Interviewer: The site on this target, a glutaredoxin family protein from a Planctomycetota bacterium, sets two phenylalanines and a cysteine among polar and charged groups. How does a nanobody cover the greasy part while satisfying its polar neighbours?

The target sequence: MSIDDAFGQLTPKLQSVSLQVYVSTFCFDCTRLKRLLDAHGIAYETVNISSVAGAAERLERETGKRGVPYVLVNGQHWVRGYHLEQPGRLNPELFVIELASALK

The starting nanobody: EVQLVESGGGLVQPGGSLTLSCAASGFTFSLFVMAWYRQAPGKKRELVAGILSDGDTMYADSVKGRFTISRDNAKNSVYLQMNSLRAEDTAVYYCAASTSYVLKDEDAIDYWGQGTLVTVSS

Backbone model:
């Protein structure tokens, strides 16, 4: 299954879903995730932990670290937006798998 | 011994252009994020631009569209092309190297150059 096909199957399921992408100022991994989401027409709100009060604290409390980016699904489920163990620090197929799991 | 040596600073008129260069040695250049920071008199040192080894870039909002960062991994060099210069661009410019992909705080920087002065004055 191609990346485009995987996102195509996911996009209809996202119509009623809130996606908040937690980012930091001057973050390369964050730029890469946003490019991926934008390229596939995925709508999201950006939450900059450098400027939004309480955001860094919530991220750390709920994920165990201040690592960015993370996607918060419907205000409840966190999906990592970078993969330290992967070439290029972002595997689009893995991201789609993990995001799809958070929709269940 | 790690060295980052900046060059190309000088005096330039508003609206002018200048190219800064940074020659790096003493570390594996391709493993590092390279960046330019600047410090104006009386201000904190701030990020100007950063570039990954694969060419991805990012810029401070104040320089977007006017400055271009680039790197040549074969020559272990990073550059900053500065166009449409303004008086507020006057600062000491520092070459920086880091293994961190988040450049917000200068505490993430592993190595600093000595700086090169850019003065924009009519």
């Amino acid at each position: 299954m191609s990346i485009d096909d995987a996102f195509g199957q996911l996009t209809p399921k996202l119509q009623s879903v809130s996606l908040q992408v937690y980012v930091s100022t001057f973050c390369f991994d964050c730029t890469r995730l946003k490019r991926l989401l934008d390229a596939h027409g995925i709508a999201y709100e950006t939450v900059n932990i450098s400027s939004v009060a309480g955001a860094a604290e919530r991220l750390e409390r709920e994920t165990g670290k201040r690592g960015v980016p993370y996607v918060l699904v419907n205000g409840q489920h966190w999906v990592r937006g970078y993969h330290l163990e992967q070439p290029g620090r972002l595997n689009p197929e893995l991201f789609v798998i993990e995001l799809a799991s958070a929709l269940k | 011994e790690v060295q980052l040596v900046e060059s190309g600073g000088g005096l330039v008129q508003p609206g002018g252009s200048l190219t800064l260069s940074c020659a790096a040695s003493g570390f594996t250049f391709s493993l590092f994020v390279m960046a330019w920071y600047r410090q104006a008199p009386g201000k904190k040192r701030e990020l100007v631009a950063g570039i990954l080894s694969d060419g991805d870039t990012m810029y401070a909002d104040s320089v977007k569209g006017r400055f271009t960062i680039s790197r040549d991994n074969a020559k272990n060099s990073v550059y900053l092309q500065m166009n449409s210069l303004r008086a507020e661009d006057t600062a000491v410019y520092y070459c920086a190297a880091s293994t961190s992909y988040v450049l917000k705080d200068e505490d993430a920087i592993d190595y600093w150059g000595q700086g090169t002065l850019v003065t924009v004055s009519s």

Designer: Nothing here is assayed; every structure and binding effect is a model's prediction. The nanobody's CDR2 and CDR3 loops and some framework gather around target F26, C27 and F28, while binder D54 and D56 pair with target R32. Each mutant is built on the best design so far, the incumbent, and compared with it.

Interviewer: Binder Y101 in CDR3 lies against target F28, D29 and R89, sharing a backbone hydrogen bond with F28. What does Y101F do?

Designer: It is predicted to bind much more weakly, and no reliable complex emerges. Only the hydroxyl is removed, so that group probably matters beside the charged D29 and R89, though no specific bond explains it.

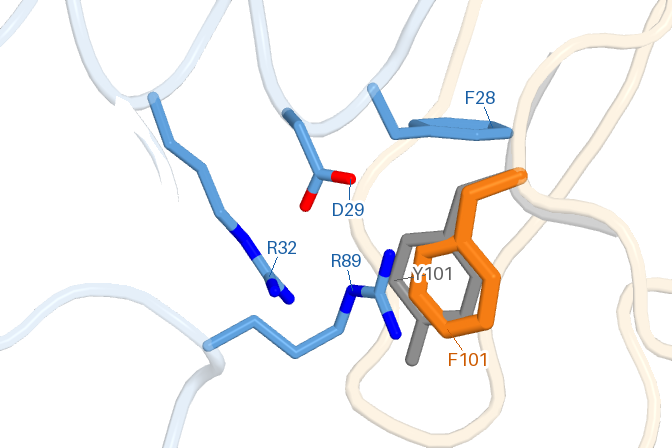
Y101F is shown with target F28, D29, R32 and R89, the old side chain in gray, the new in orange and the target's residues in blue. Throughout, dashed lines are the polar contacts of just the one model drawn; some don't hold up in repeat predictions, and the text doesn't count them.

Interviewer: Binder G50 in CDR2 only grazes target F28. What about G50E?

Designer: That is predicted to weaken binding greatly, leaving the nanobody's placement uncertain. Glutamate probably forces bulk and charge into a tight space beside the ring.

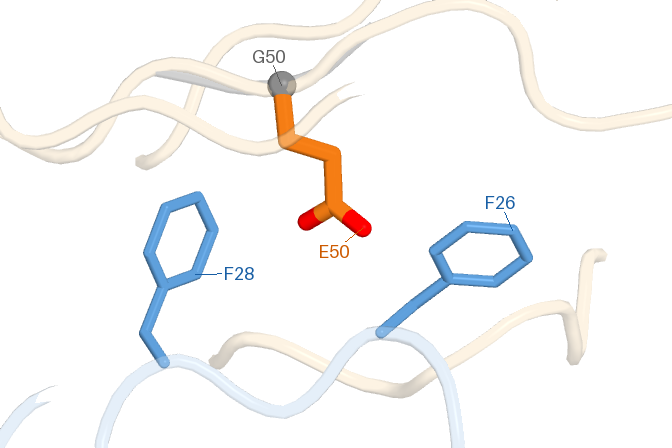
G50E is overlaid on the incumbent's pose, with target F26 and F28.

Interviewer: And D56E, where CDR2 forms a salt bridge with target R32?

Designer: This mutant is predicted to bind more tightly and becomes the incumbent. E56 keeps the bridge and also meets target F28, although binder A60 loses contact with target F26. The extra methylene seems to add nonpolar contact without sacrificing the charge pair.

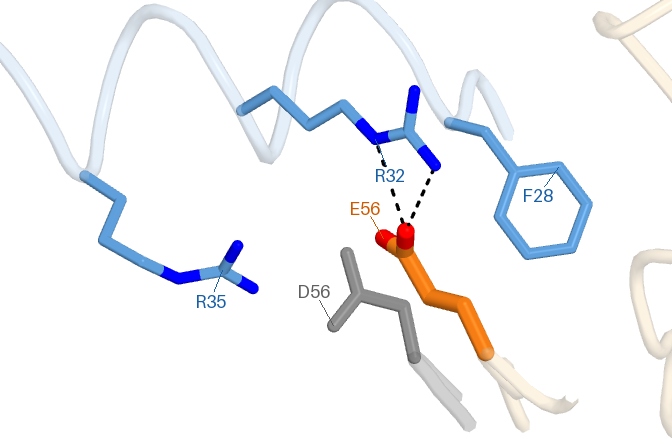
D56E is shown with target F28, R32 and R35.

Interviewer: Binder V102 in CDR3 rests on target C27. How does V102S fare?

Designer: It is predicted to bind far more weakly, with no dependable pose. A small polar serine is probably a poor cover for the fairly hydrophobic cysteine.

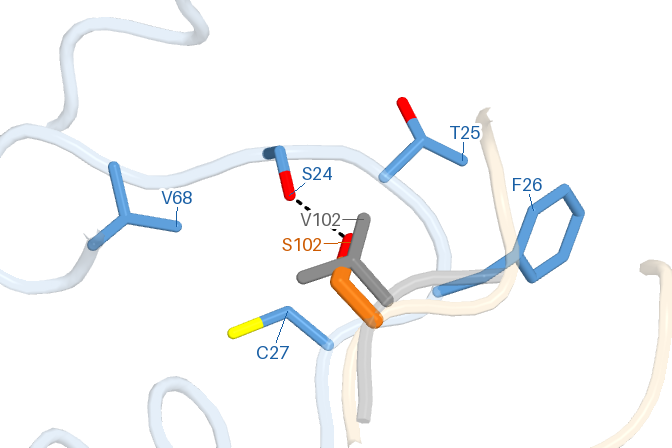
V102S is shown with target S24, T25, F26, C27 and V68.

Interviewer: What about E106T, at a CDR3 position with no persistent target contact?

Designer: It is predicted to strengthen binding and is carried forward with D56E. Threonine makes no lasting contact either, so the contacts do not explain the gain.

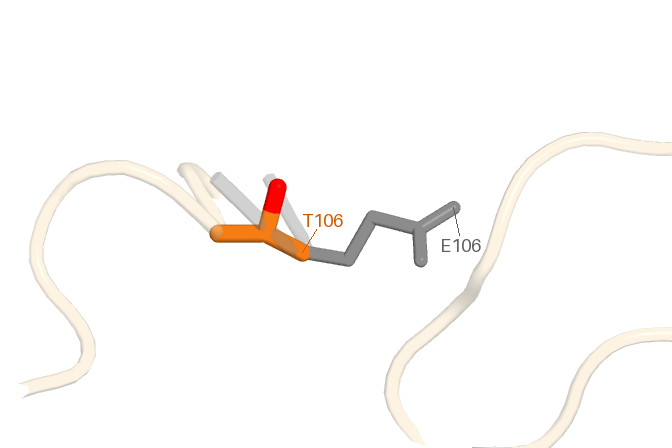
E106T is shown with no target residue near enough to draw.

Interviewer: Back at the valine on target C27, what does V102M do?

Designer: The mutation is predicted to weaken binding sharply. Methionine contacts target G67 and V68 instead of C27. Taken with serine, this suggests that the position needs a compact, nonpolar side chain.

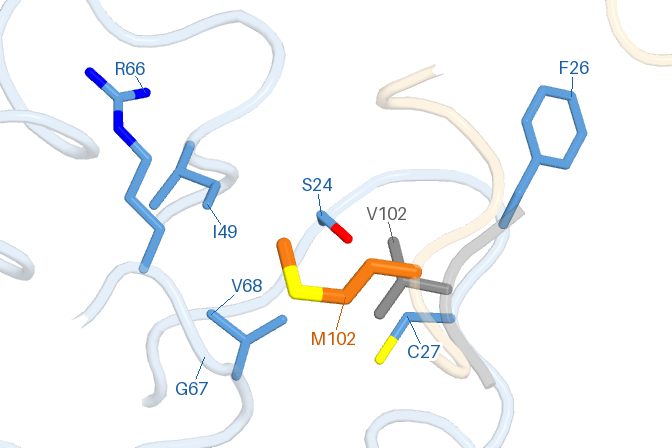
V102M is shown with target residues including C27, G67 and V68.

Interviewer: Binder K104 in CDR3 leans on target T25 and F26. What happens with K104T?

Designer: It is predicted to bind about as tightly, so the incumbent stays. Threonine hydrogen-bonds to target S24 and the T25 backbone, perhaps just compensating for the loss of lysine's packing.

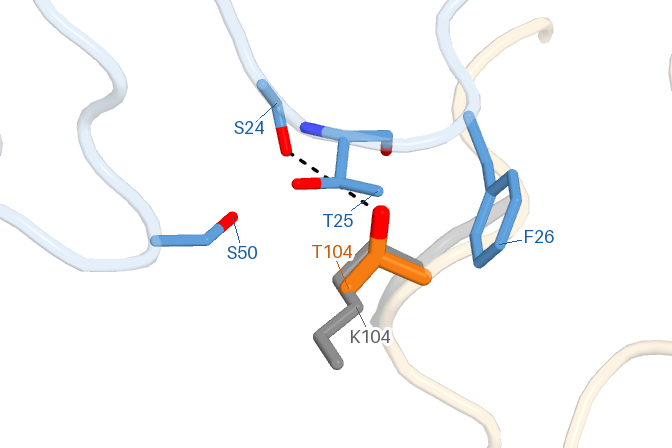
K104T is shown with target S24, T25, F26 and S50.

Interviewer: Binder L52 in CDR2 sits against target F28. And L52F?

Designer: That mutant is predicted to bind much more weakly and cannot be placed with confidence. Aromatic rings can stack well, but this spot seems to suit leucine's smaller, branched shape.

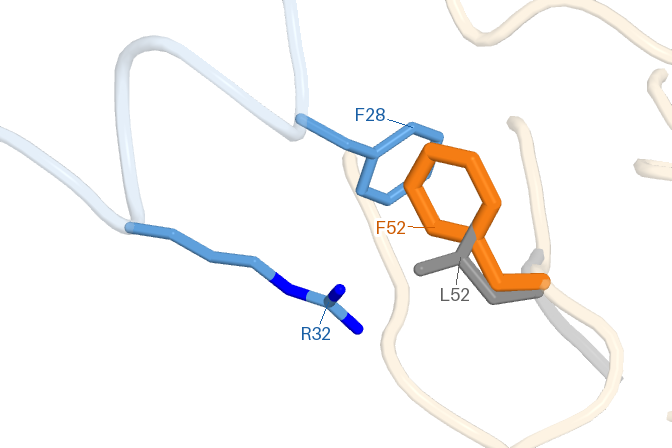
L52F is overlaid on the incumbent's pose, with target F28 and R32.

Interviewer: What about K104D, replacing the lysine that lies along target T25 and F26?

Designer: It is predicted to bind more tightly, and the mutation joins the incumbent. Aspartate nestles against target S24, T25 and F26, hydrogen-bonding to S24 and to the backbone of the other two. A short carboxylate accepts bonds readily from hydroxyls and backbone amides, which probably suits this loop.

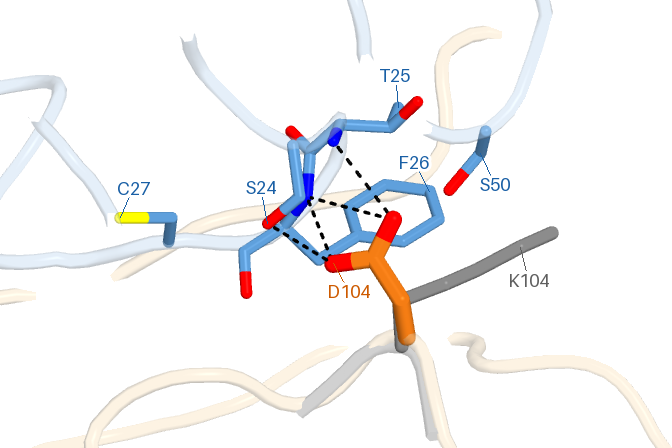
K104D is shown with target S24, T25, F26, C27 and S50.

Interviewer: How does G50V fare, at the glycine that skims target F28?

Designer: It is predicted to weaken binding severely, and the complex is poorly defined. Valine is uncharged, so crowding is a likelier explanation than charge alone at this position.

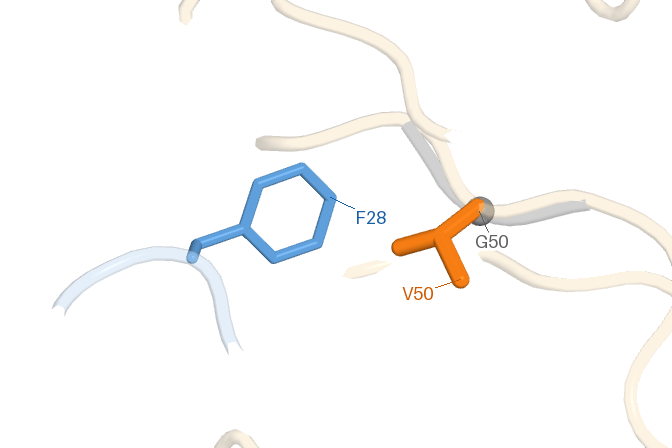
G50V is overlaid on the incumbent's pose, with target F28.

Interviewer: Binder Y59 in CDR2 has only marginal contact with target F26. What does Y59F do?

Designer: It is predicted to leave binding essentially unchanged and is not kept. Phenylalanine is just as peripheral, so this hydroxyl seems dispensable, unlike that of binder Y101.

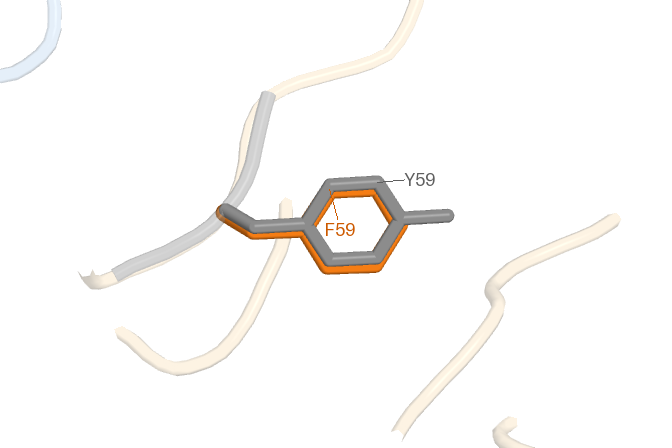
Y59F is shown with no target residue near enough to draw.

Interviewer: Binder L103 in CDR3 touches target F28 and shares a backbone hydrogen bond with target F26. What about L103G?

Designer: This mutant is predicted to bind far more weakly. Glycine hardly reaches F26, and the nanobody shifts. Binder Y101 loses its backbone bond to target F28 and its packing against F28 and D29. Binder L31 picks up target E85 and R89, and binder V33 meets F28, apparently without making up the loss. Leucine probably holds CDR3 in register.

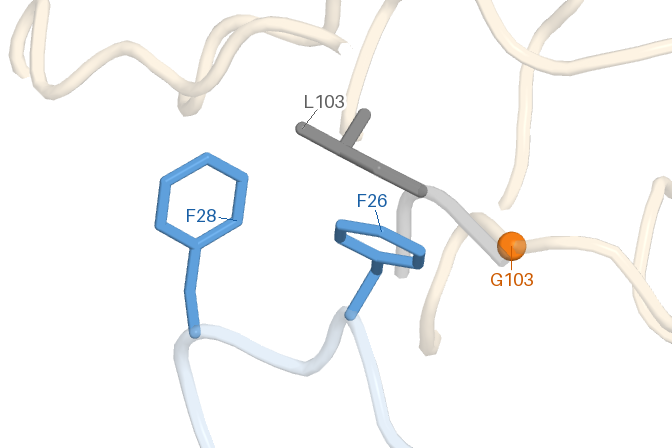
L103G is shown with target F26 and F28.

Interviewer: And L103Y, at that same leucine beside target F26 and F28?

Designer: It is predicted to weaken binding greatly, with no trustworthy arrangement of the partners. Tyrosine may be too bulky where glycine is too small and flexible.

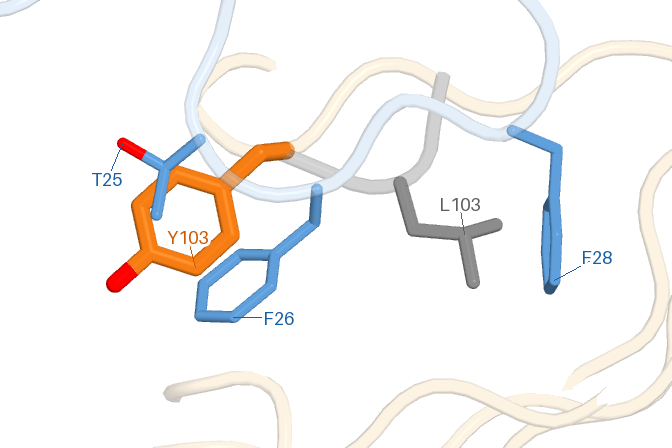
L103Y is overlaid on the incumbent's pose, with target T25, F26 and F28.

Interviewer: Binder T57 in CDR2 just brushes target F28. What happens with T57V?

Designer: Predicted binding is about the same, and the incumbent stands. Valine remains at the fringe of F28, while binder L103 loses its contact with that residue. The threonine hydroxyl appears to contribute little.

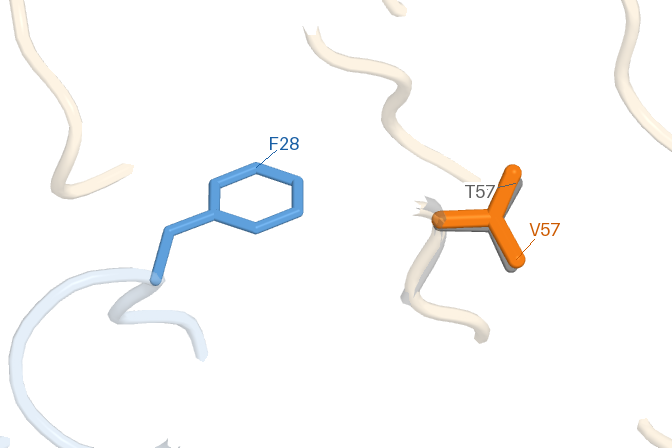
T57V is shown with target F28.

Interviewer: What does G50L do, given glycine's faint contact with target F28?

Designer: It is predicted to bind much more weakly, without a settled pose. Glutamate, valine and leucine all behave alike, suggesting there is little room for a side chain.

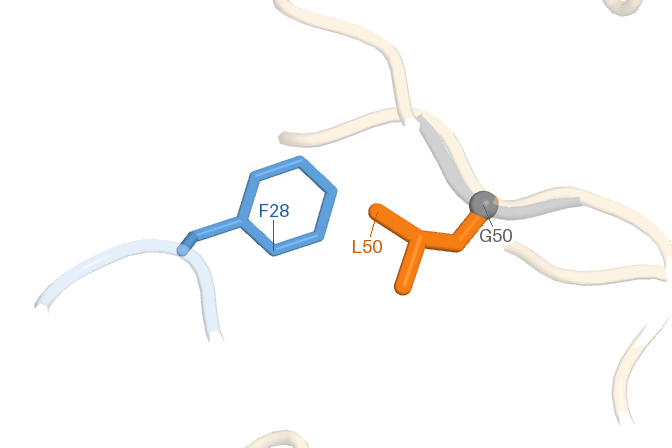
G50L is overlaid on the incumbent's pose, with target F28.

Interviewer: Binder M58 in CDR2 spans target F26, C27 and F28. How does M58W fare?

Designer: The mutation is predicted to weaken binding drastically, and no convincing complex results. Flexible methionine can probably follow this uneven surface in a way that a large, rigid indole cannot.

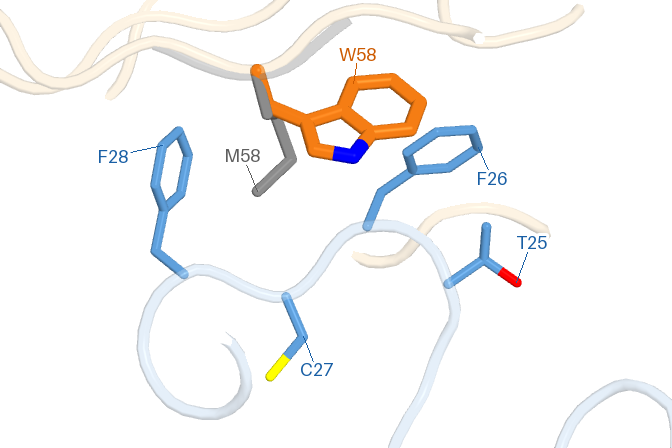
M58W is overlaid on the incumbent's pose, with target T25, F26, C27 and F28.

Interviewer: Binder D104 now hydrogen-bonds to target S24 and the backbone of T25 and F26. What about D104R?

Designer: It is predicted to bind more weakly, so aspartate stays. Arginine lies against target T25, F26 and S50 but makes none of those hydrogen bonds, which likely accounts for the decline.

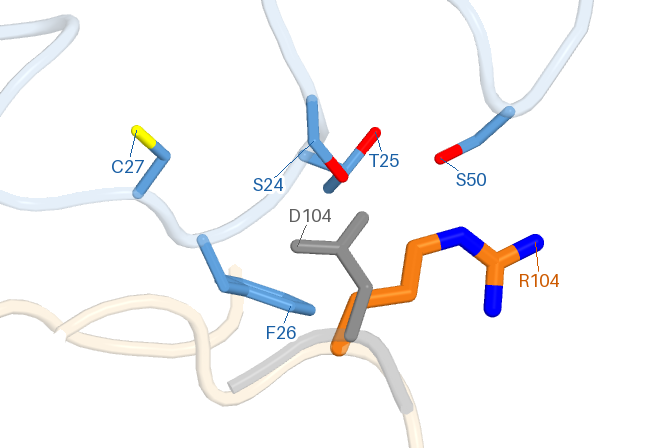
D104R is shown with target S24, T25, F26, C27 and S50.

Interviewer: And T57S, at the threonine on the edge of target F28?

Designer: It is predicted to bind about equally well and is not adopted. Serine scarcely meets F28, and binder L103 again loses its contact there. Position 57 seems tolerant of small residues, and L103 may matter for more than that one contact.

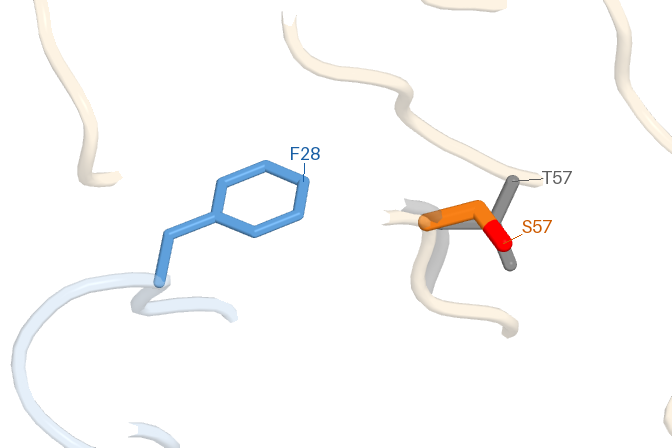
T57S is shown with target F28.

Interviewer: What does L52M do, at the leucine resting on target F28?

Designer: It is predicted to bind far more weakly. Methionine touches both target F28 and R32, while binder L103 loses contact with F28. That loss also occurs harmlessly with the mutations at 57, so the contacts alone do not explain the result. As with L52F, leucine's particular shape may be what counts.

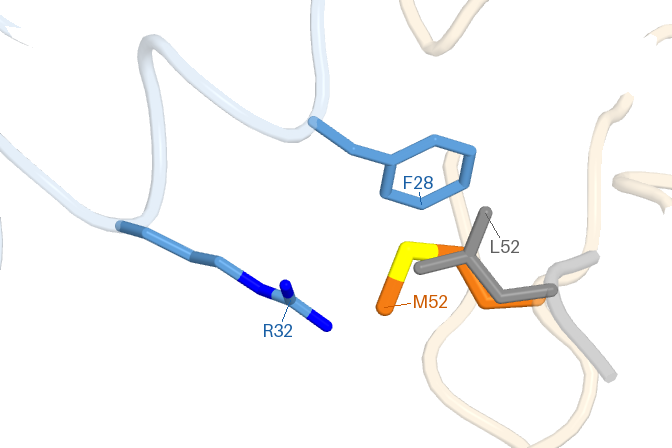
L52M is shown with target F28 and R32.

Interviewer: Which design comes out best overall?

Designer: The one carrying D56E, K104D and E106T. It is predicted to bind much more tightly than the start, with a confidently modelled interface in which binder A60 again meets target F26.

Its sequence: EVQLVESGGGLVQPGGSLTLSCAASGFTFSLFVMAWYRQAPGKKRELVAGILSDGETMYADSVKGRFTISRDNAKNSVYLQMNSLRAEDTAVYYCAASTSYVLDDTDAIDYWGQGTLVTVSS

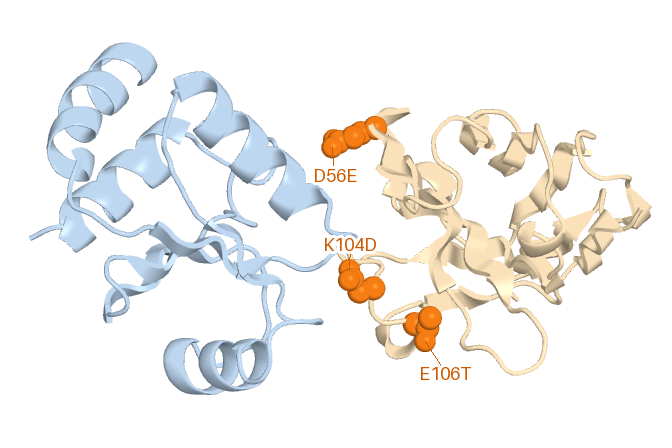
The whole final complex is shown with the target in pale blue, the binder in pale orange and the side chains that differ from the start as orange spheres.

Interviewer: So what does this target want from a binder?

Designer: The predictions favor a closely fitted nonpolar cover over target F26, C27 and F28. On the binder, that means leucine at 52 and 103, methionine at 58 and valine at 102, with framework L47 and A60 alongside and glycine at 50 apparently leaving room. Tyrosine is preferred to phenylalanine at 101, and the backbones of binder 101 and 103 bond to those of target F28 and F26, respectively.

Around that core, they favor acids of suitable reach: binder D54 and the longer E56 for target R32, and the short D104 for target S24 and the neighbouring backbone. Threonine is favored over glutamate at binder 106 for no evident reason, while 57 and 59 tolerate conservative mutations.

They argue against adding bulk at binder 50, putting aromatic rings at 52, 58 or 103, stripping the side chain from 103, or placing arginine at 104. Serine at 102 is also disfavored, as is methionine at 52 or 102, so the core appears to need matching shape as well as hydrophobicity.